Scientist: This site on a DUF192 domain-containing protein mixes an arginine-rich helix with loops bearing greasy side chains and exposed backbone. How can a nanobody suit all three?

The target sequence: MAQWRNGNGMLTVSDAREGQGPRAPETPEAPAIPLRIAATYRTRSRGLLGQDGIDGALLITPCGSVHTFGMRFTIDVAYVDRKFNVIAVRTMKPGRLGLPRLRARHVIESEAGAMESWGLRPGTRVSIVQEETDRVR

The starting nanobody: EVQLVESGGGLVQAGGSLRLFCAASGFTISGYFMAWLRQAPGKRREWVALIADEEERQYADSVKDRFTISRDNAKNTVSLQMNSLKPEDTAIYFCARLNARAPELWGQGTQVTVSS

Folding the sequences together gives this model.
């Protein structure tokens, strides 16, 4: 079973491409969304605390539920199972406690509205590619 | 075994003060984000205060400037100093250890009742 490390990567949403129909003949891969990866206790627990926004998304793994206490902005939260299927998506204002989801193994967070623009919704599948280095800027 | 046990609750007059304690056993609190939550009758459990690893503290707007969360690593406890108490602060108060973005370990809770 793969071990995740803190670092950066790219997120791709398969249903967004399928839901939009065929693309041009030079079928490009679905757009890659910049992704930060939180895989240690401290980074998973901090999440986006203390930040005013995020470019792209944050993967928190392992993770099965979310709170937004102490957050400075509204986020979209996707709950993702072991096979990287999106189980549920919720918009959460700061100061909220989300319900646990037994099937969730991962959580993806973004600015509110971003997941809709990516076509990330319940029933979609996501793909994650972690960069070889875990340098963080 | 891993446990959290709250204490210090009770009956207090409005305007009064109380200090709650949360004793941890089976793990060292200094390595964790810790929080207090509360649940009033007929209401959902809500956040009260959070203490993060680097002395960062967060408070619900309703308790800001009245409540203080603290950590005592030598005694392995988290505390909540509650001043200027109001009837609206009446609730069962729970201590929690956080894992990732959620409470993972809860105490049984301690009742705080504020009379007018």
């Amino acid at each position: 079973m793969a071990q995740w490390r803190n670092g950066n990567g790219m997120l791709t949403v398969s249903d967004a491409r399928e839901g939009q129909g065929p693309r041009a003949p030079e079928t490009p891969e679905a757009p890659a969304i910049p992704l930060r990866i939180a895989a240690t206790y401290r980074t998973r627990s901090r999440g986006l605390l203390g930040q005013d926004g995020i470019d792209g998304a944050l993967l928190i793994t392992p993770c099965g539920s979310v709170h937004t206490f102490g957050m400075r902005f509204t986020i979209d939260v996707a709950y993702v199972d072991r096979k990287f299927n999106v189980i549920a998506v919720r918009t959460m204002k700061p100061g909220r406690l989300g319900l646990p989801r037994l099937r969730a193994r991962h959580v993806i967070e973004s600015e509110a509205g971003a997941m809709e623009s990516w076509g990330l919704r319940p029933g979609t599948r996501v793909s994650i590619v972690q960069e070889e280095t875990d340098r963080v800027r | 075994e891993v446990q959290l046990v709250e204490s210090g609750g009770g009956l207090v007059q409005a305007g009064g003060s109380l200090r709650l304690f949360c004793a941890a056993s089976g793990f060292t609190i200094s390595g964790y984000f810790m929080a207090w939550l509360r649940q009033a009758p007929g209401k959902r459990r809500e956040w009260v205060a959070l203490i993060a690893d680097e002395e960062e503290r967060q408070y619900a707007d309703s308790v800001k400037d009245r409540f203080t969360i603290s950590r005592d690593n030598a005694k392995n406890t988290v505390s909540l100093q509650m001043n200027s108490l109001k009837p609206e602060d009446t609730a069962i108060y729970f201590c929690a250890r956080l894992n990732a973005r959620a409470p993972e370990l809860w105490g049984q809770g301690t009742q705080v009742t504020v009379s007018s």

Colleague: Nothing here comes from an assay; the structures and all effects on binding are a model's predictions. Numbering is sequential along each chain, rather than by an antibody scheme. Each mutant of the binder is compared with the parent sequence, the best so far.

Scientist: How do p.Asn99Trp and p.Arg101Thr in CDR3 alter the interaction?

Colleague: It is predicted to weaken. In the parent, Asn99 hydrogen-bonds to target Arg44, while Arg101 bonds to the backbone of target His67 and forms a salt bridge with Glu109. Threonine cannot replace that charge, but the mutant has no reliable pose, and either change could be responsible.

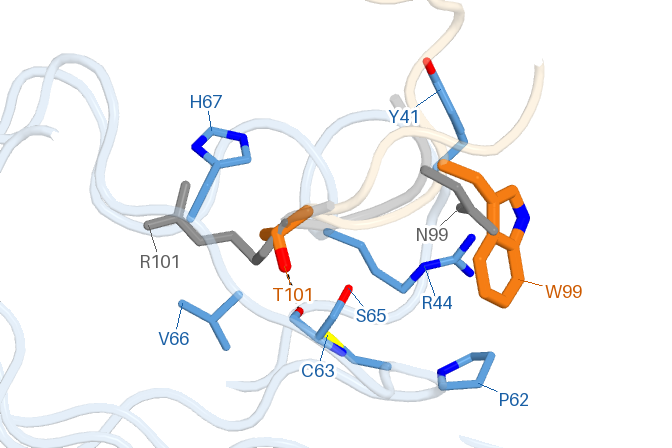
Binder changes p.Asn99Trp and p.Arg101Thr near target Arg44 and His67, with old side chains gray, new ones orange and target residues blue. Here and below, any dashes link polar atoms that lie close in one sampled model; a bond that most other predictions lack is treated as absent in the text.

Scientist: Gain, loss or no change from p.Glu54Ser with p.Arg101Phe?

Colleague: A large predicted loss. Glu54 in CDR2 only grazes target Arg46, whereas Arg101 has a salt bridge that phenylalanine cannot make. That suggests a cause, though the mutant's placement is too uncertain to confirm it.

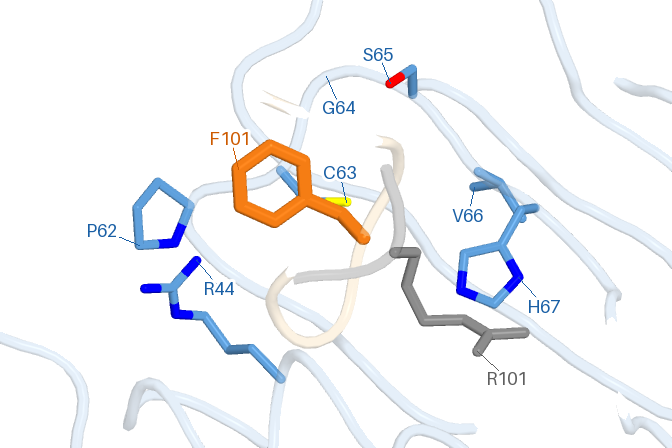
The p.Arg101Phe change, overlaid on the parent's pose, near target Cys63, Val66 and His67.

Scientist: I'm planning p.Gly31Leu, p.Phe33Tyr and p.Tyr59Ile. What happens to binding?

Colleague: It is expected to decrease. Gly31 and Tyr59 hardly meet the target, but Phe33 in CDR1 rests against Ser45 and Arg46 of its helix. Added bulk may crowd that helix, though no dependable pose shows it.

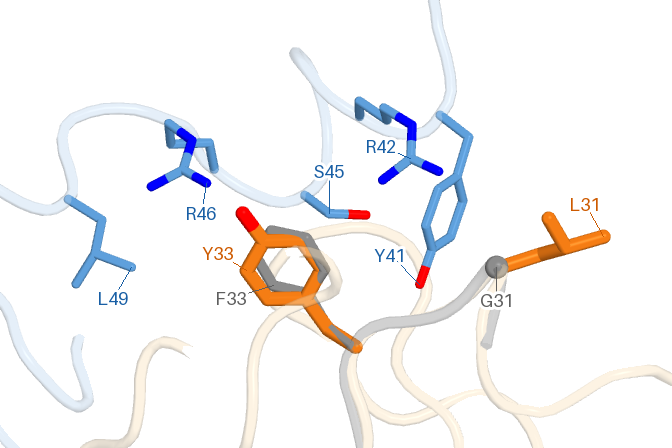
The p.Gly31Leu and p.Phe33Tyr changes, overlaid on the parent's pose, near target Tyr41, Ser45 and Arg46.

Scientist: How does p.Ala52Leu affect the interaction?

Colleague: The prediction is a stronger one. Ala52 in CDR2 has no lasting contact, whereas leucine reaches target Leu49, displacing binder Gln58 from it. A hydrocarbon partner probably suits that greasy side chain better. This mutant becomes the parent.

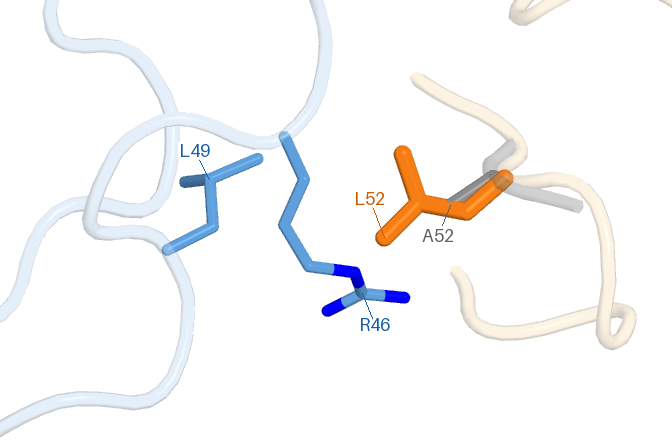
The p.Ala52Leu change beside target Arg46 and Leu49.

Scientist: A gain, a loss or neither from p.Leu98Tyr with p.Ala100Val?

Colleague: A large loss is predicted. The parent's backbone at these CDR3 positions hydrogen-bonds to target Tyr41 and Ser45. The new side chains may fit poorly so near the helix, but the model cannot place this mutant with confidence.

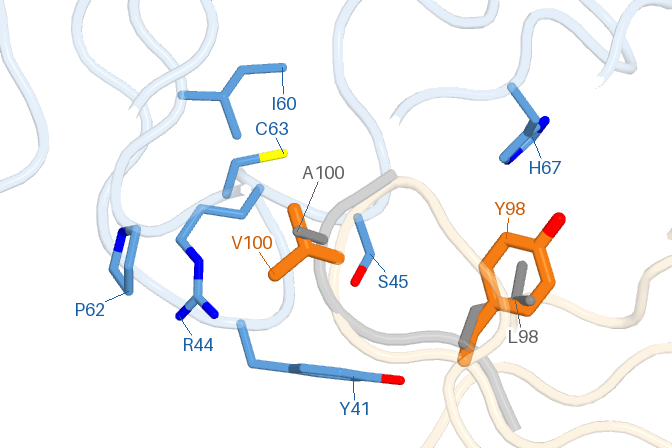
The p.Leu98Tyr and p.Ala100Val changes near target Tyr41, Ser45 and Cys63.

Scientist: Suppose I introduce p.Tyr32Phe, p.Phe33Leu and p.Arg101Lys. What happens?

Colleague: Predicted binding falls. Phe32 still touches target Tyr41, and Lys101 keeps the salt bridge to target Glu109. But Leu33 holds only target Ser45, the pose shifts, and hydrogen bonds to target Tyr41, Arg44 and Ser45 disappear. Keeping the charge is not enough in this combination.

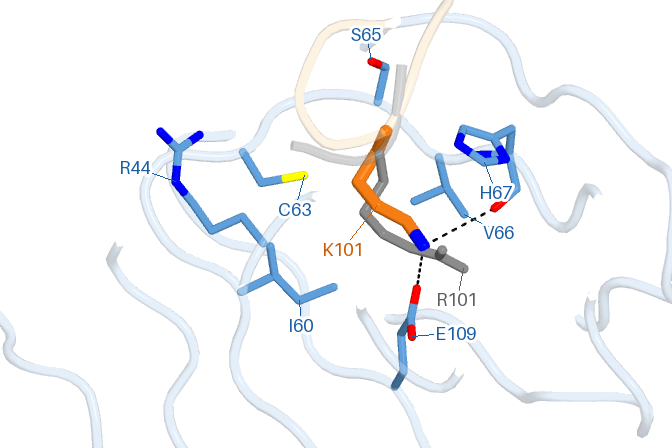
The p.Arg101Lys change near target Val66, His67 and Glu109.

Scientist: What does p.Arg101Tyr alone do to the interaction?

Colleague: It diminishes it in the model, leaving no trustworthy pose. In this parent, arginine runs past target Ile60, Cys63 and Val66 and pairs with Glu109. A rigid, neutral ring presumably cannot do both.

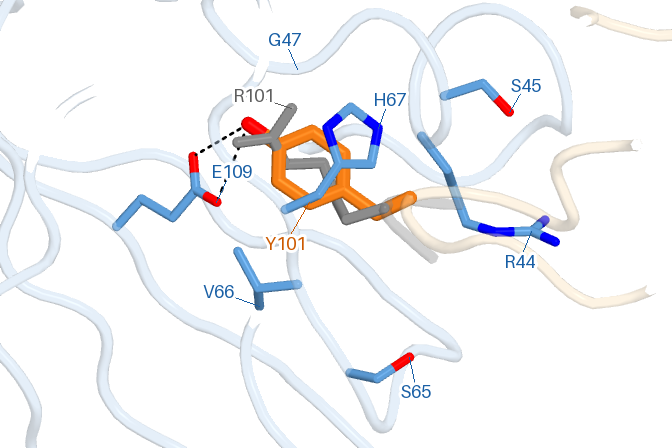
The p.Arg101Tyr change near target Val66, His67 and Glu109.

Scientist: Gain, loss or no change from p.Gln58Phe?

Colleague: A predicted gain. Gln58 in CDR2 touches only target Gly70, while phenylalanine also covers Leu49, probably shielding more nonpolar surface from water. Binder Phe33 picks up contacts with target Tyr41 and Arg42 too. The change carries forward.

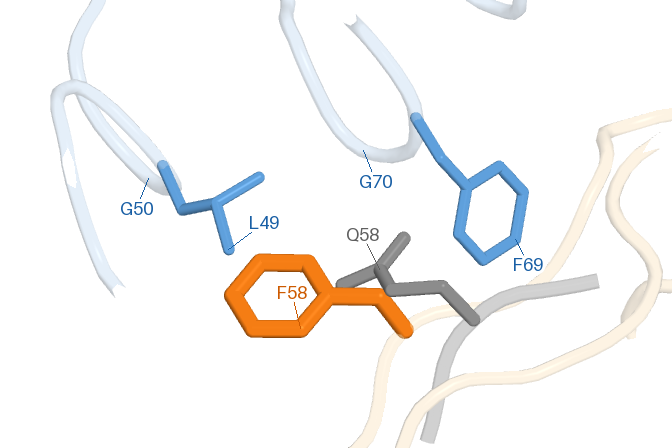
The p.Gln58Phe change near target Leu49, Phe69 and Gly70.

Scientist: I'm considering p.Glu54Asp with p.Glu104Pro. What happens to binding?

Colleague: It is predicted to increase. Neither glutamate holds a steady contact. Asp54 forms a salt bridge with target Arg42, and Pro104 in CDR3 settles against target Leu97, so either could contribute. Binder Leu37 also reaches target Phe69, while Phe33 lets go of target Tyr41. Both changes join the parent.

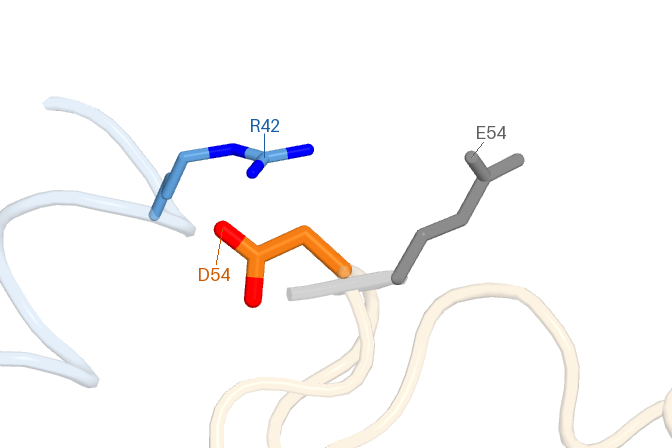
The p.Glu54Asp change beside target Arg42.

Scientist: How does p.Gly31Val alter the interaction?

Colleague: The model leaves it about the same. Glycine and valine both merely brush target Tyr41, so the added carbon apparently finds little to cover. The parent keeps glycine.

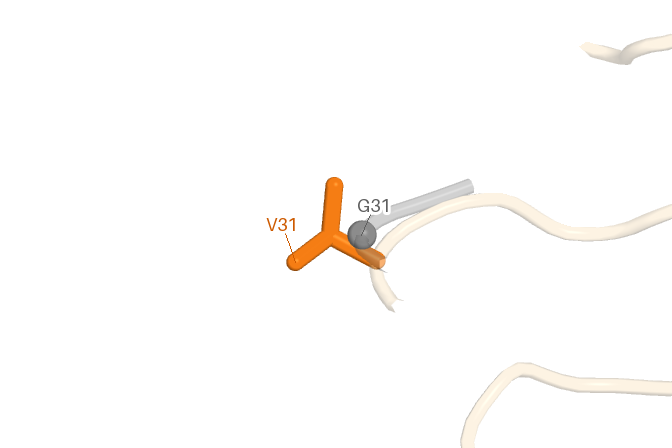
The p.Gly31Val change, with no target residue close enough to draw.

Scientist: Gain, loss or neither from p.Leu98Arg with p.Arg101Thr?

Colleague: A predicted loss. The parent's modelled contacts have rearranged by now: Leu98 lies against target His67 and Phe69, and Arg101 sits by the like-charged target Arg44, without its salt bridge. Thr101 escapes that repulsion and touches target Pro62. Arg98 hydrogen-bonds to target Tyr41 and His67 but gives up Phe69. Losing that greasy contact may outweigh the new bonds, though the changes are not separated.

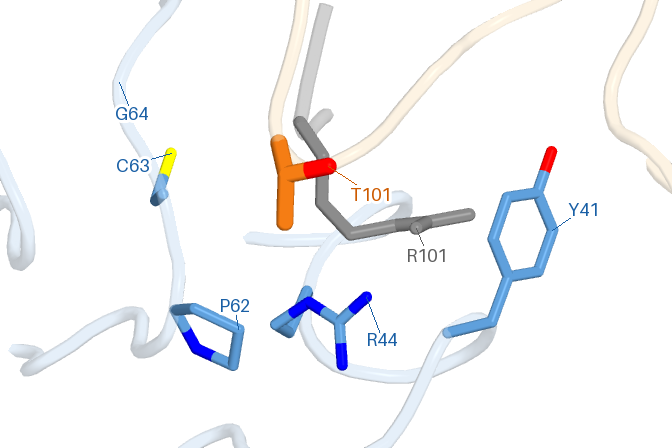
The p.Arg101Thr change near target Arg44, Pro62 and Cys63.

Scientist: If I introduce p.Phe33Ala and p.Asn99Asp, what happens to binding?

Colleague: It should increase, by prediction. Position 33 trades its ring's contacts with target Ser45 and Arg46 for a backbone hydrogen bond to Tyr41. Position 99 only skims the target before and after, though an acid may suit the positive surroundings. Binder Ala100 gains contact with target Cys63 and a backbone bond to Gly64, so perhaps less bulk lets CDR3 settle. Both changes are kept.

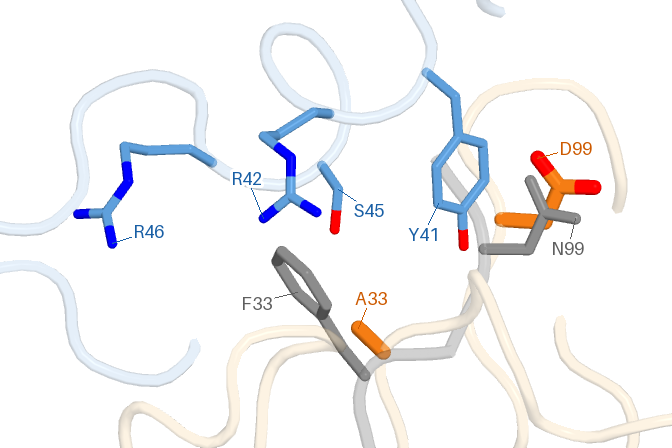
The p.Phe33Ala and p.Asn99Asp changes near target Tyr41, Ser45 and Arg46.

Scientist: How do p.Gly31Asp, p.Ala100Pro and p.Ala102Tyr affect the interaction?

Colleague: It is enhanced in the model. Pro100 keeps alanine's backbone bonds to target Gly64 and Ser65, and extends its contacts from Arg44 and Cys63 to Tyr41 and Ser45. Binder Tyr102 retains a backbone bond to target Ser65, while Asp31 loses glycine's bond to target Tyr41. Proline may fill space and stiffen the loop, but its share is not isolated. All three carry forward.

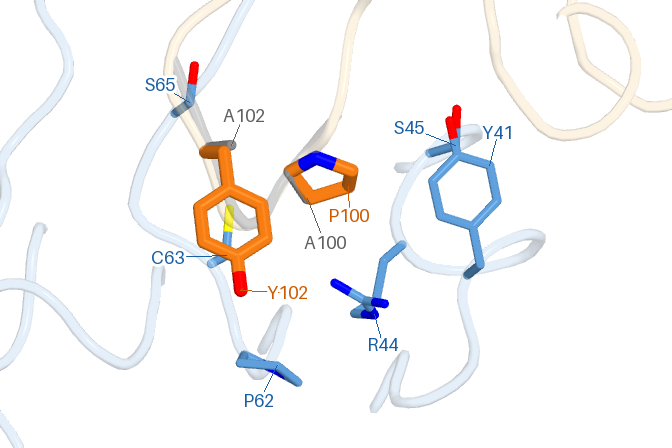
The p.Ala100Pro and p.Ala102Tyr changes near target Tyr41, Arg44, Cys63 and Ser65.

Scientist: Gain, loss or no change from p.Ala33Ile with p.Pro100Ala?

Colleague: A large predicted loss. Ile33 touches target Ser45 but forfeits the backbone bond to Tyr41. Ala100 keeps its bonds to the target loop yet loses proline's contacts with Tyr41, Arg44 and Ser45. Both loosen the hold on the helix, which plausibly explains the drop.

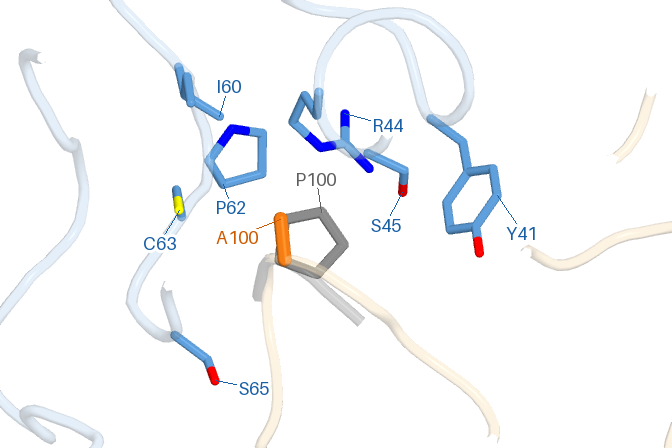
The p.Pro100Ala change near target Tyr41, Arg44, Ser45 and Cys63.

Scientist: I'm planning p.Tyr102Trp. What happens to binding?

Colleague: It is expected to stay roughly level. Tyr102 bonds to target Ser65 through its backbone, while tryptophan makes only glancing contact there. The contacts don't explain why losing that bond costs so little. Tyrosine stays.

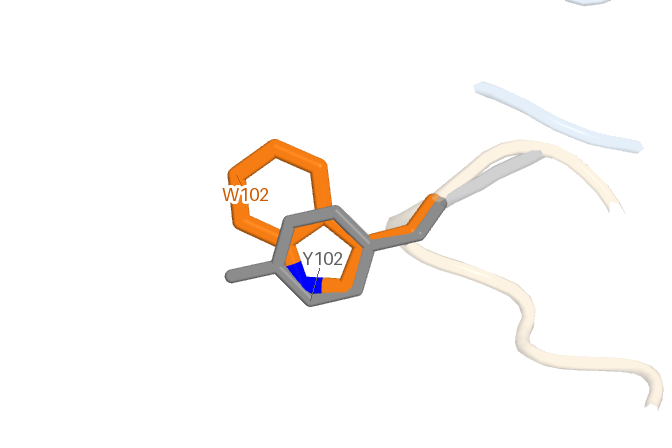
The p.Tyr102Trp change, with no target residue near enough to draw.

Scientist: Which design comes out best overall?

Colleague: The one carrying p.Gly31Asp, p.Phe33Ala, p.Ala52Leu, p.Glu54Asp, p.Gln58Phe, p.Asn99Asp, p.Ala100Pro, p.Ala102Tyr and p.Glu104Pro. It is predicted to bind far better than the start, with a confidently modelled interface.

Its sequence: EVQLVESGGGLVQAGGSLRLFCAASGFTISDYAMAWLRQAPGKRREWVALILDDEERFYADSVKDRFTISRDNAKNTVSLQMNSLKPEDTAIYFCARLDPRYPPLWGQGTQVTVSS

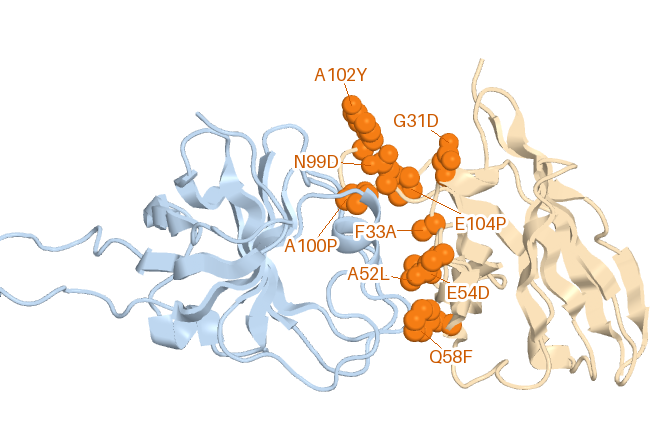
The whole final complex, with the target pale blue, the binder pale orange and side chains that differ from the start as orange spheres.

Scientist: So what does this target want from a binder?

Colleague: The predictions favor nonpolar side chains over its greasy patches. Binder Leu52 and Phe58 cover target Leu49, and these are the improvements seen in isolation. Binder Leu37, Trp47, Leu50 and Leu98 surround target Phe69, while Pro104 and Trp106 meet target Leu97.

At the helix they favor acids, with binder Asp53 and Glu56 pairing with target Arg42 and Arg46. Binder Tyr32 rests on target Tyr41, and the backbones of Ala33 and Leu98 bond to it. A small residue at 33 and proline at 100 look best, the latter touching the helix while bonding to the backbone of target Gly64 and Ser65. Both arrive alongside other changes, so that advice is less certain.

They discourage bulk at binder position 33 and, tentatively, replacing Leu98. Every mutant replacing binder Arg101 also fares worse in the model, although it ends up touching only target Pro62, so its salt bridge cannot be the whole reason. Extra bulk at the margins, such as valine at 31 or tryptophan at 102, brings no predicted benefit.